# Substitutions in a minibinder against a CopG domain-containing protein

The target was the ribbon-helix-helix protein CopG domain-containing protein.

Target sequence: MKKIIDNRRYDTDTAKEIGCDGYSNRSDFGFWQETLYQKRTGEFFLHGEGGPSSKYAKTVGQNEWTGGEKIIPLSFENARDWAEKHLEADEYEAVFGPVEEDDSKRLISLSLSNMAVETLKRLAAESGKSQSEIVTEMILK

Starting binder sequence: QRLSPREREEFERLFREKLRGIEEDFEEYAEEYLRTGDRKGFERNVRIVIKQFRRAYREYERRQ

The predicted pose of the binder on its target:
């Protein structure tokens, strides 16, 4: 499905499929299916479809309903909330990173200017804190 | 926590009914694939069937 919404392109053929959830099959009036996508820009959207008794139903007249489908742009927070409810943990963490239950630490590598490195060494020496602690505190401020 | 023999029998019947519904869903998805050739759609449908089965199984275990 391809759609332009608020001057942004959403295309289920080119976007990365993150995961999906659903209910029943197409012979059920209550059938629905939702798939989370991520654009190359990093933006999220949902493709939803369903039967005449689903939230994707569309009226075709008075008291007449049909199945439908929709593209729904999502904020980062709404995409994360959807993924938490609907995806397996591995699917979720592949996109949003590992869930941290406490203030655990991870190793990363950075290339910094000579001035930044010398400043970091000085701050660590003055405070008695590690370079990692100094960087952590500066970022979380 | 123990279910009575009658309670366990009814729960197993409901679980078997759920499994039969999942088999029917899979047949519908396979027929759709054969009609449309949509492999990604079929793979997506299969993942959803597995999620539905896991939900039913987790509910069964929770009531043991």
């Amino acid at each position: 499905m391809k759609k332009i919404i608020d001057n942004r392109r959403y295309d289920t053929d080119t976007a990365k499929e993150i995961g999906c959830d659903g209910y029943s099959n197409r012979s059920d009036f209550g059938f629905w299916q939702e798939t989370l996508y991520q654009k190359r820009t990093g933006e999220f959207f949902l493709h939803g479809e369903g039967g005449p008794s689903s939230k994707y139903a569309k009226t075709v007249g008075q008291n007449e309903w049909t199945g439908g489908e929709k593209i729904i742009p999502l904020s980062f927070e709404n995409a994360r909330d959807w993924a938490e409810k609907h995806l397996e943990a591995d699917e979720y963490e592949a996109v949003f990173g590992p869930v941290e239950e406490d203030d655990s630490k991870r190793l990363i590598s950075l290339s910094l200017s000579n001035m930044a490195v010398e400043t970091l060494k000085r701050l660590a020496a003055e405070s008695g804190k590690s370079q990692s602690e100094i960087v952590t505190e500066m970022i979380l401020k | 926590q123990r279910l009575s023999p009658r309670e366990r029998e009814e729960f197993e019947r409901l679980f078997r009914e759920k499994l039969r519904g999942i088999e029917e869903d899979f047949e519908e998805y396979a027929e759709e694939y054969l009609r449309t050739g949509d492999r990604k759609g079929f793979e997506r449908n299969v993942r959803i069937v597995i999620k539905q089965f896991r939900r039913a199984y987790r509910e069964y275990e929770r009531r043991q």

Every structure and binding outcome here came from prediction, and none from measurement.

## Helix 2 along the target's strands

The first candidate carried I48→T on binder helix 2, and predicted affinity fell. I48 had rested against target C20, D21, G22 and Q33, whereas the variant could not be placed reliably. The smaller, more polar threonine probably covered this strand surface less well.

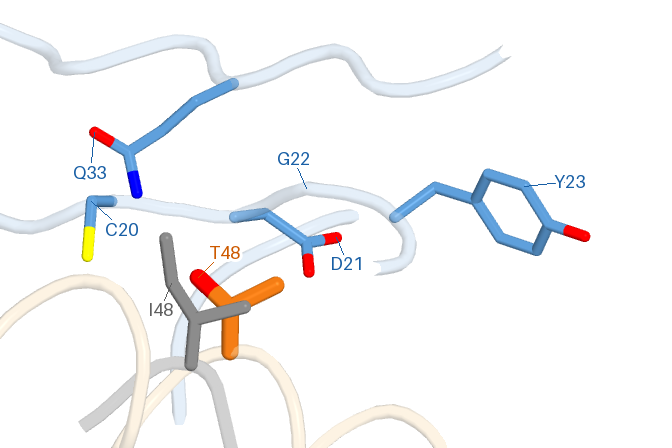
I48→T beside target C20, D21, G22 and Q33, with the old side chain gray, the new one orange and target residues blue. Only one of the repeated predictions is pictured each time, with dashes for its possible hydrogen bonds; the text counts only contacts that most of the models share.

With R47→L + I48→Q, predicted affinity fell sharply. Leucine could not keep R47's salt bridge to target E17, and glutamine put a polar amide where I48 had packed. Either change could have been responsible, and no dependable model of the complex emerged.

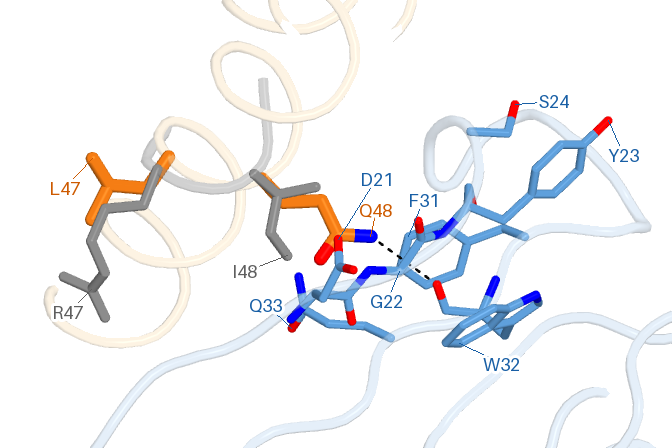
R47→L + I48→Q near target D21, G22, F31 and Q33.

R44→K + R55→M also brought a large fall in predicted affinity. The two arginines had formed salt bridges with target E17 and D21, respectively. Lysine shortened one side chain and methionine removed the other's charge, plausibly weakening both pairings, but the binding mode was uncertain.

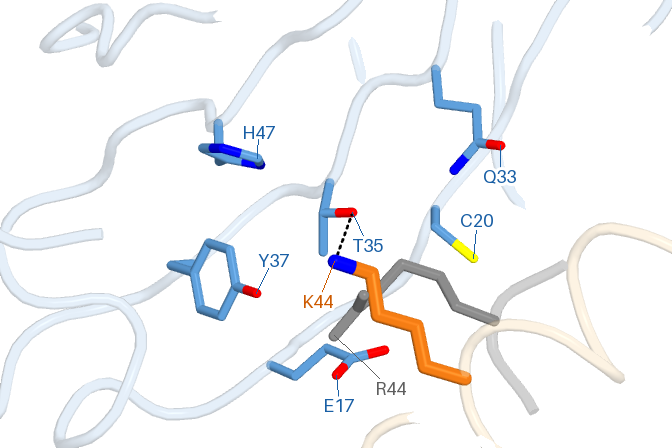
R44→K near target E17, C20, T35 and Y37.

## The target's S24–R26 loop and the adjoining surface

The next candidate combined D25→H + K51→Y, and predicted affinity fell far below that of the start. On helix 1, D25 had hydrogen-bonded to target N25. On helix 2, K51 had reached the backbone of target H86 and paired with E91. Replacing both charged groups with rings may have disrupted these links, although the new contacts could not be established.

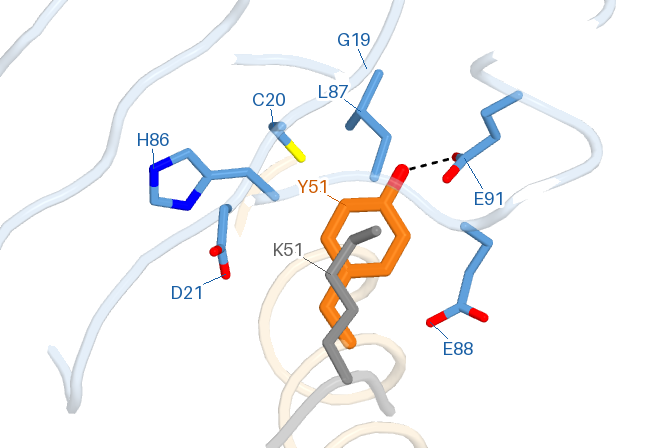
K51→Y near target C20, D21, H86 and E91.

Y29→D + Q52→V produced a large rise in predicted affinity. Y29 had touched target N25 and hydrogen-bonded to the S24 backbone; D29 instead formed a salt bridge with target R26. V52 traded glutamine's hydrogen bond to the target G22 backbone for packing against Y23 and S24.

Binder D25 also gave up its contact with target S24 and its hydrogen bond to N25, gaining packing and hydrogen bonds at R26. Both the acid near the arginine and the compact nonpolar side chain may have helped, but their shares were not separated. This candidate became the working design.

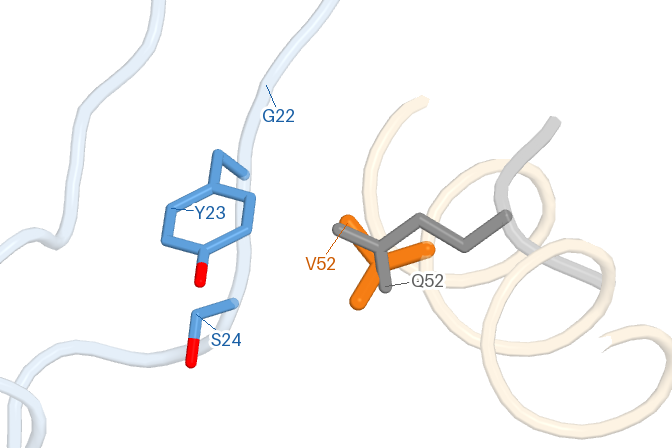
Q52→V beside target G22, Y23 and S24.

When D29→N + K51→H was added to it, predicted affinity fell steeply. Asparagine lacked the charge that had paired with target R26. Histidine probably could not reproduce lysine's hydrogen bonds to the backbones of target C20 and H86. With no trustworthy placement of the binder, both explanations remained tentative.

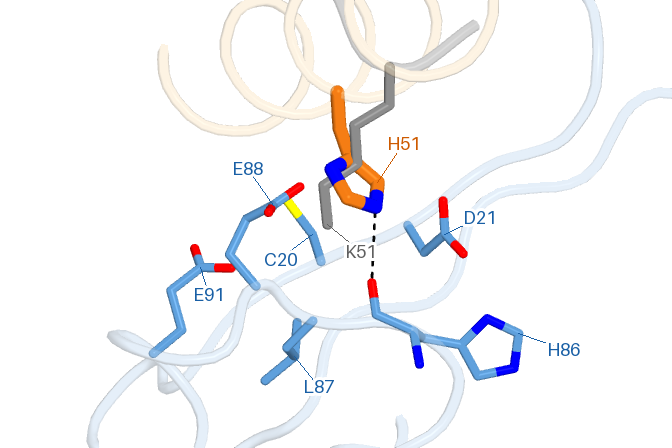
K51→H near target C20, D21, H86 and E91.

For I48→R + V52→Y, predicted affinity fell far below that of the working design. R48 lost isoleucine's contact with target C20 and hydrogen-bonded to Q33 and the S24 backbone, but it also brought a positive charge close to target R26. Y52 still lay against target Y23 and S24. Repulsion or added bulk may have outweighed the new bonds.

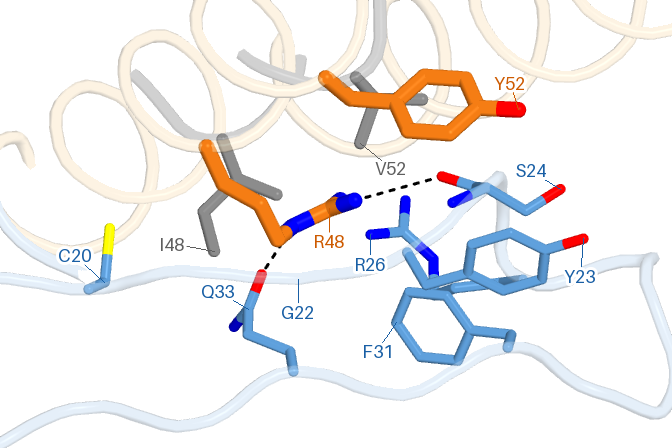
I48→R + V52→Y among target Y23, S24, R26, F31 and Q33.

I48→T was then tried on the working design, and predicted affinity again fell. Threonine kept contact with target Q33 but no longer covered C20, D21 or G22. Polar contacts gained by binder N45 and K51 apparently did not make up for that packing.

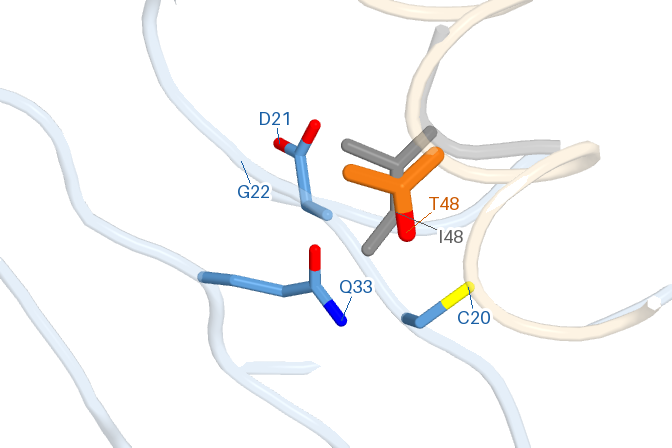
I48→T beside target C20, D21, G22 and Q33.

D25→W caused a large fall in predicted affinity. The aspartate had held target R26 through a salt bridge, packing and hydrogen bonds involving backbone atoms. A bulky, neutral indole seemed ill suited to this network, and the variant found no convincing position on the target.

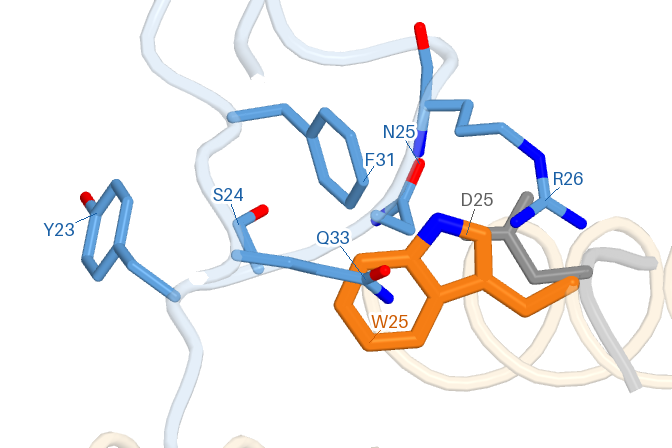
D25→W, laid onto the earlier design's pose, near target S24, N25 and R26.

After E28→V, predicted affinity fell markedly. Glutamate had made a salt bridge with target R26, while valine made no lasting contact with the target. Binder D25 also lost its backbone hydrogen bond to R26, suggesting that the acids on helix 1 worked as a group.

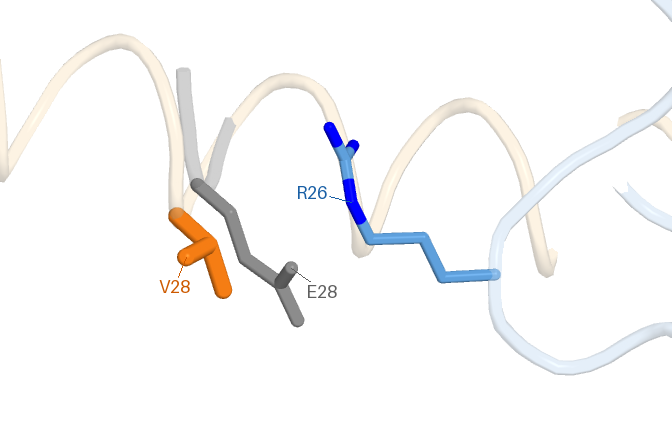
E28→V beside target R26.

R44→K on its own lowered predicted affinity. Lysine still lay against target E17, C20 and T35, but the salt bridge to E17 disappeared. Positive charge alone seemed insufficient here, perhaps because the pairing needed arginine's longer reach and broad guanidinium group.

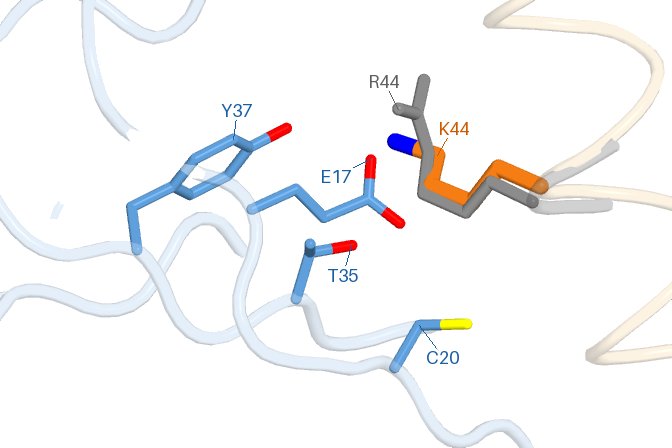
R44→K beside target E17, C20, T35 and Y37.

With K18→L on helix 1, predicted affinity rose. Lysine had only grazed target N25, whereas leucine settled against S24, which binder V52 also touched. Leucine probably extended the nonpolar cover over this part of the loop. The substitution joined D29 and V52 in the working design.

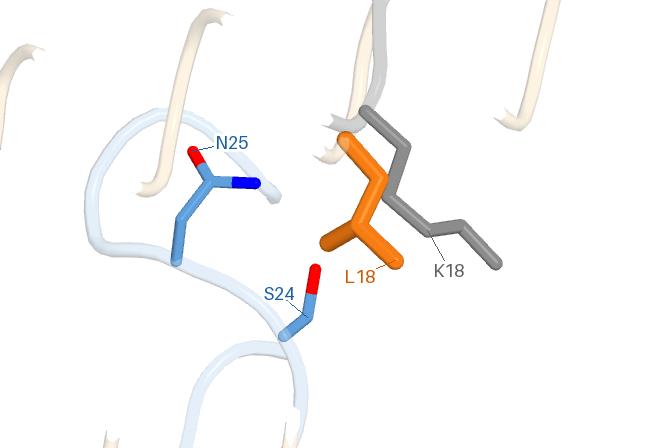
K18→L beside target S24 and N25.

## The target's E17–Y23 strand and its flanks

I48→V left predicted affinity essentially unchanged. Valine preserved the packing against target C20, D21, G22 and Q33. Because the similarly shaped threonine had fared worse, nonpolar character seemed to matter more than isoleucine's extra carbon. The working design kept I48.

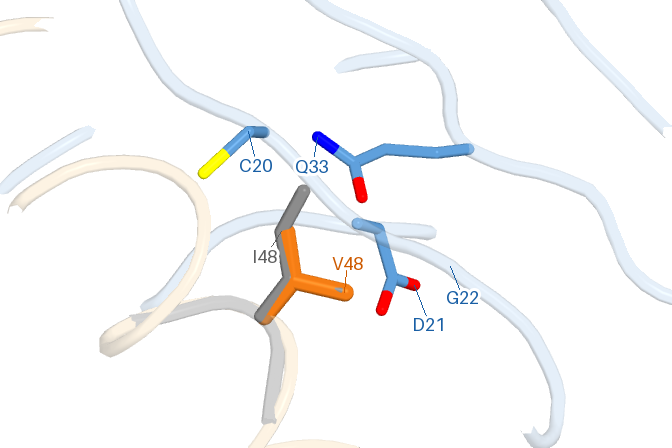
I48→V beside target C20, D21, G22 and Q33.

The pair I22→H + K51→L sent predicted affinity sharply down. I22 had made only marginal contact with target N25, while K51 had donated hydrogen bonds to the backbones of target C20 and H86, which a leucine side chain cannot do. That loss was a plausible cause, but the complex was not reliably modelled and H22 may have contributed.

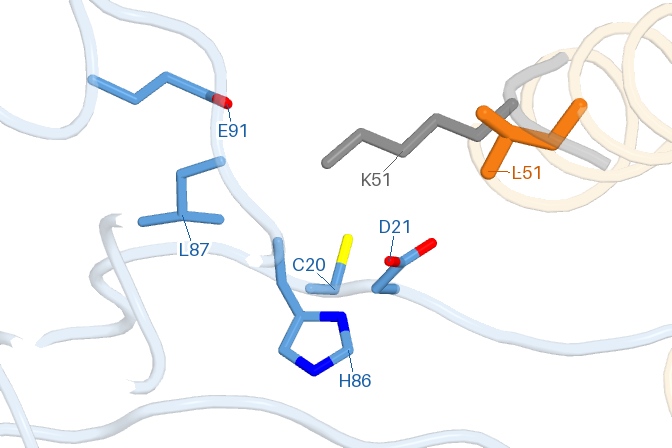
K51→L, laid onto the earlier design's pose, near target C20, D21, H86 and E91.

In the candidate carrying I48→H, predicted affinity fell. The ring touched target G22, F31 and Q33 but left C20 and D21, and binder R44 lost its salt bridge to target E17. A flat, polar side chain apparently fitted differently enough to disturb its neighbor on the helix.

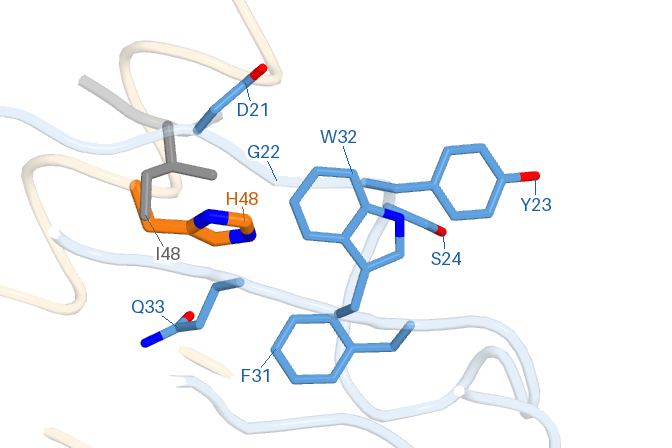
I48→H near target D21, G22, F31 and Q33.

R44→N likewise led to a fall in predicted affinity. Asparagine hydrogen-bonded to target E17 and T35 but could not form a salt bridge, and binder I48 drew away from target D21 and G22. As with lysine, the missing ion pair was a likely cost.

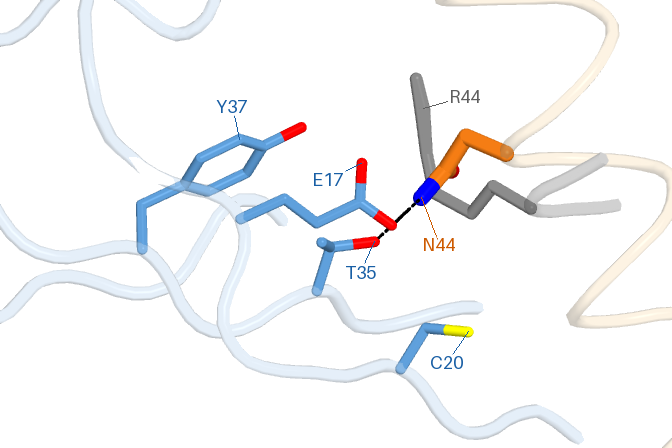
R44→N beside target E17, C20, T35 and Y37.

With V52→N, predicted affinity fell by a wide margin. Asparagine exchanged packing against target Y23 and S24 for a hydrogen bond to the G22 backbone, like that of the original glutamine. Binder L18 lost its contact with target S24, and D25 lost hydrogen bonds to target R26. Valine's packing may therefore have helped helix 1 stay seated on the loop.

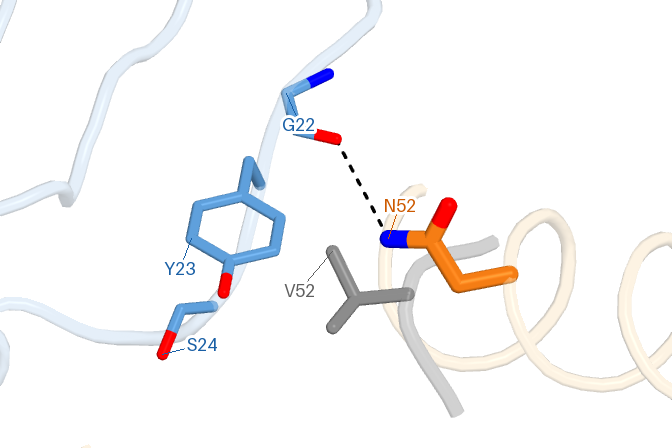
V52→N beside target G22, Y23 and S24.

D25→Y + R44→N gave a steep fall in predicted affinity. The substitutions removed the charges that had paired with target R26 and E17, and no credible complex resulted. R44→N alone had cost less, so the tyrosine probably added to the loss.

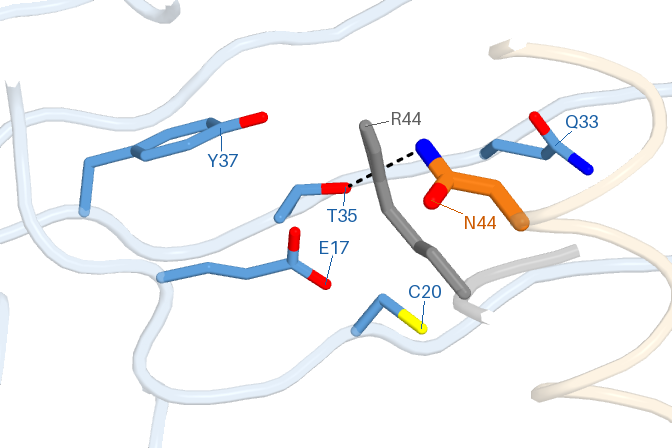
R44→N near target E17, C20, Q33 and T35.

With V49→N on helix 2, predicted affinity rose. Neither valine nor asparagine made a persistent contact with the target, so the contacts did not explain the gain. N49 was retained in the working design.

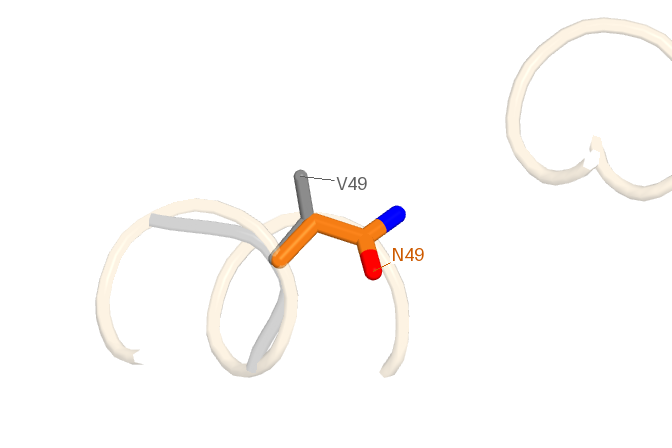
V49→N, with no target residue close enough to be drawn.

## The interface as a whole

The best design carried K18→L + Y29→D + V49→N + Q52→V. Its predicted affinity stood far above that of the start, and its interface was modelled with confidence.

Final binder sequence: QRLSPREREEFERLFRELLRGIEEDFEEDAEEYLRTGDRKGFERNVRINIKVFRRAYREYERRQ

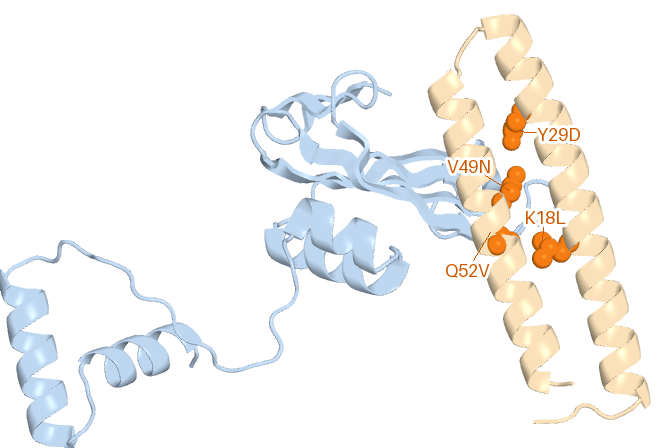
The final complex, with the target pale blue, the binder pale orange and side chains that differ from the start as orange spheres.

On binder helix 1, the predictions favored acids at positions 25, 28 and 29 around target R26, and leucine at 18 against target S24. On helix 2, they favored branched nonpolar side chains over the target's C20–S24 stretch: isoleucine or valine at 48 and valine at 52. Long basic side chains bordered this patch, with binder R44 and R47 reaching target E17, K51 reaching target E91 and nearby backbone, and R55 reaching target D21. Asparagine was preferred at 49 for no evident reason.

The predictions argued against polar or charged residues at 48, asparagine at 52, shorter replacements for R44, aromatic rings at 25 and loss of the acid at 28. Keeping the charges at 29, 47, 51 and 55 also appeared preferable, although those positions were only ever changed alongside another.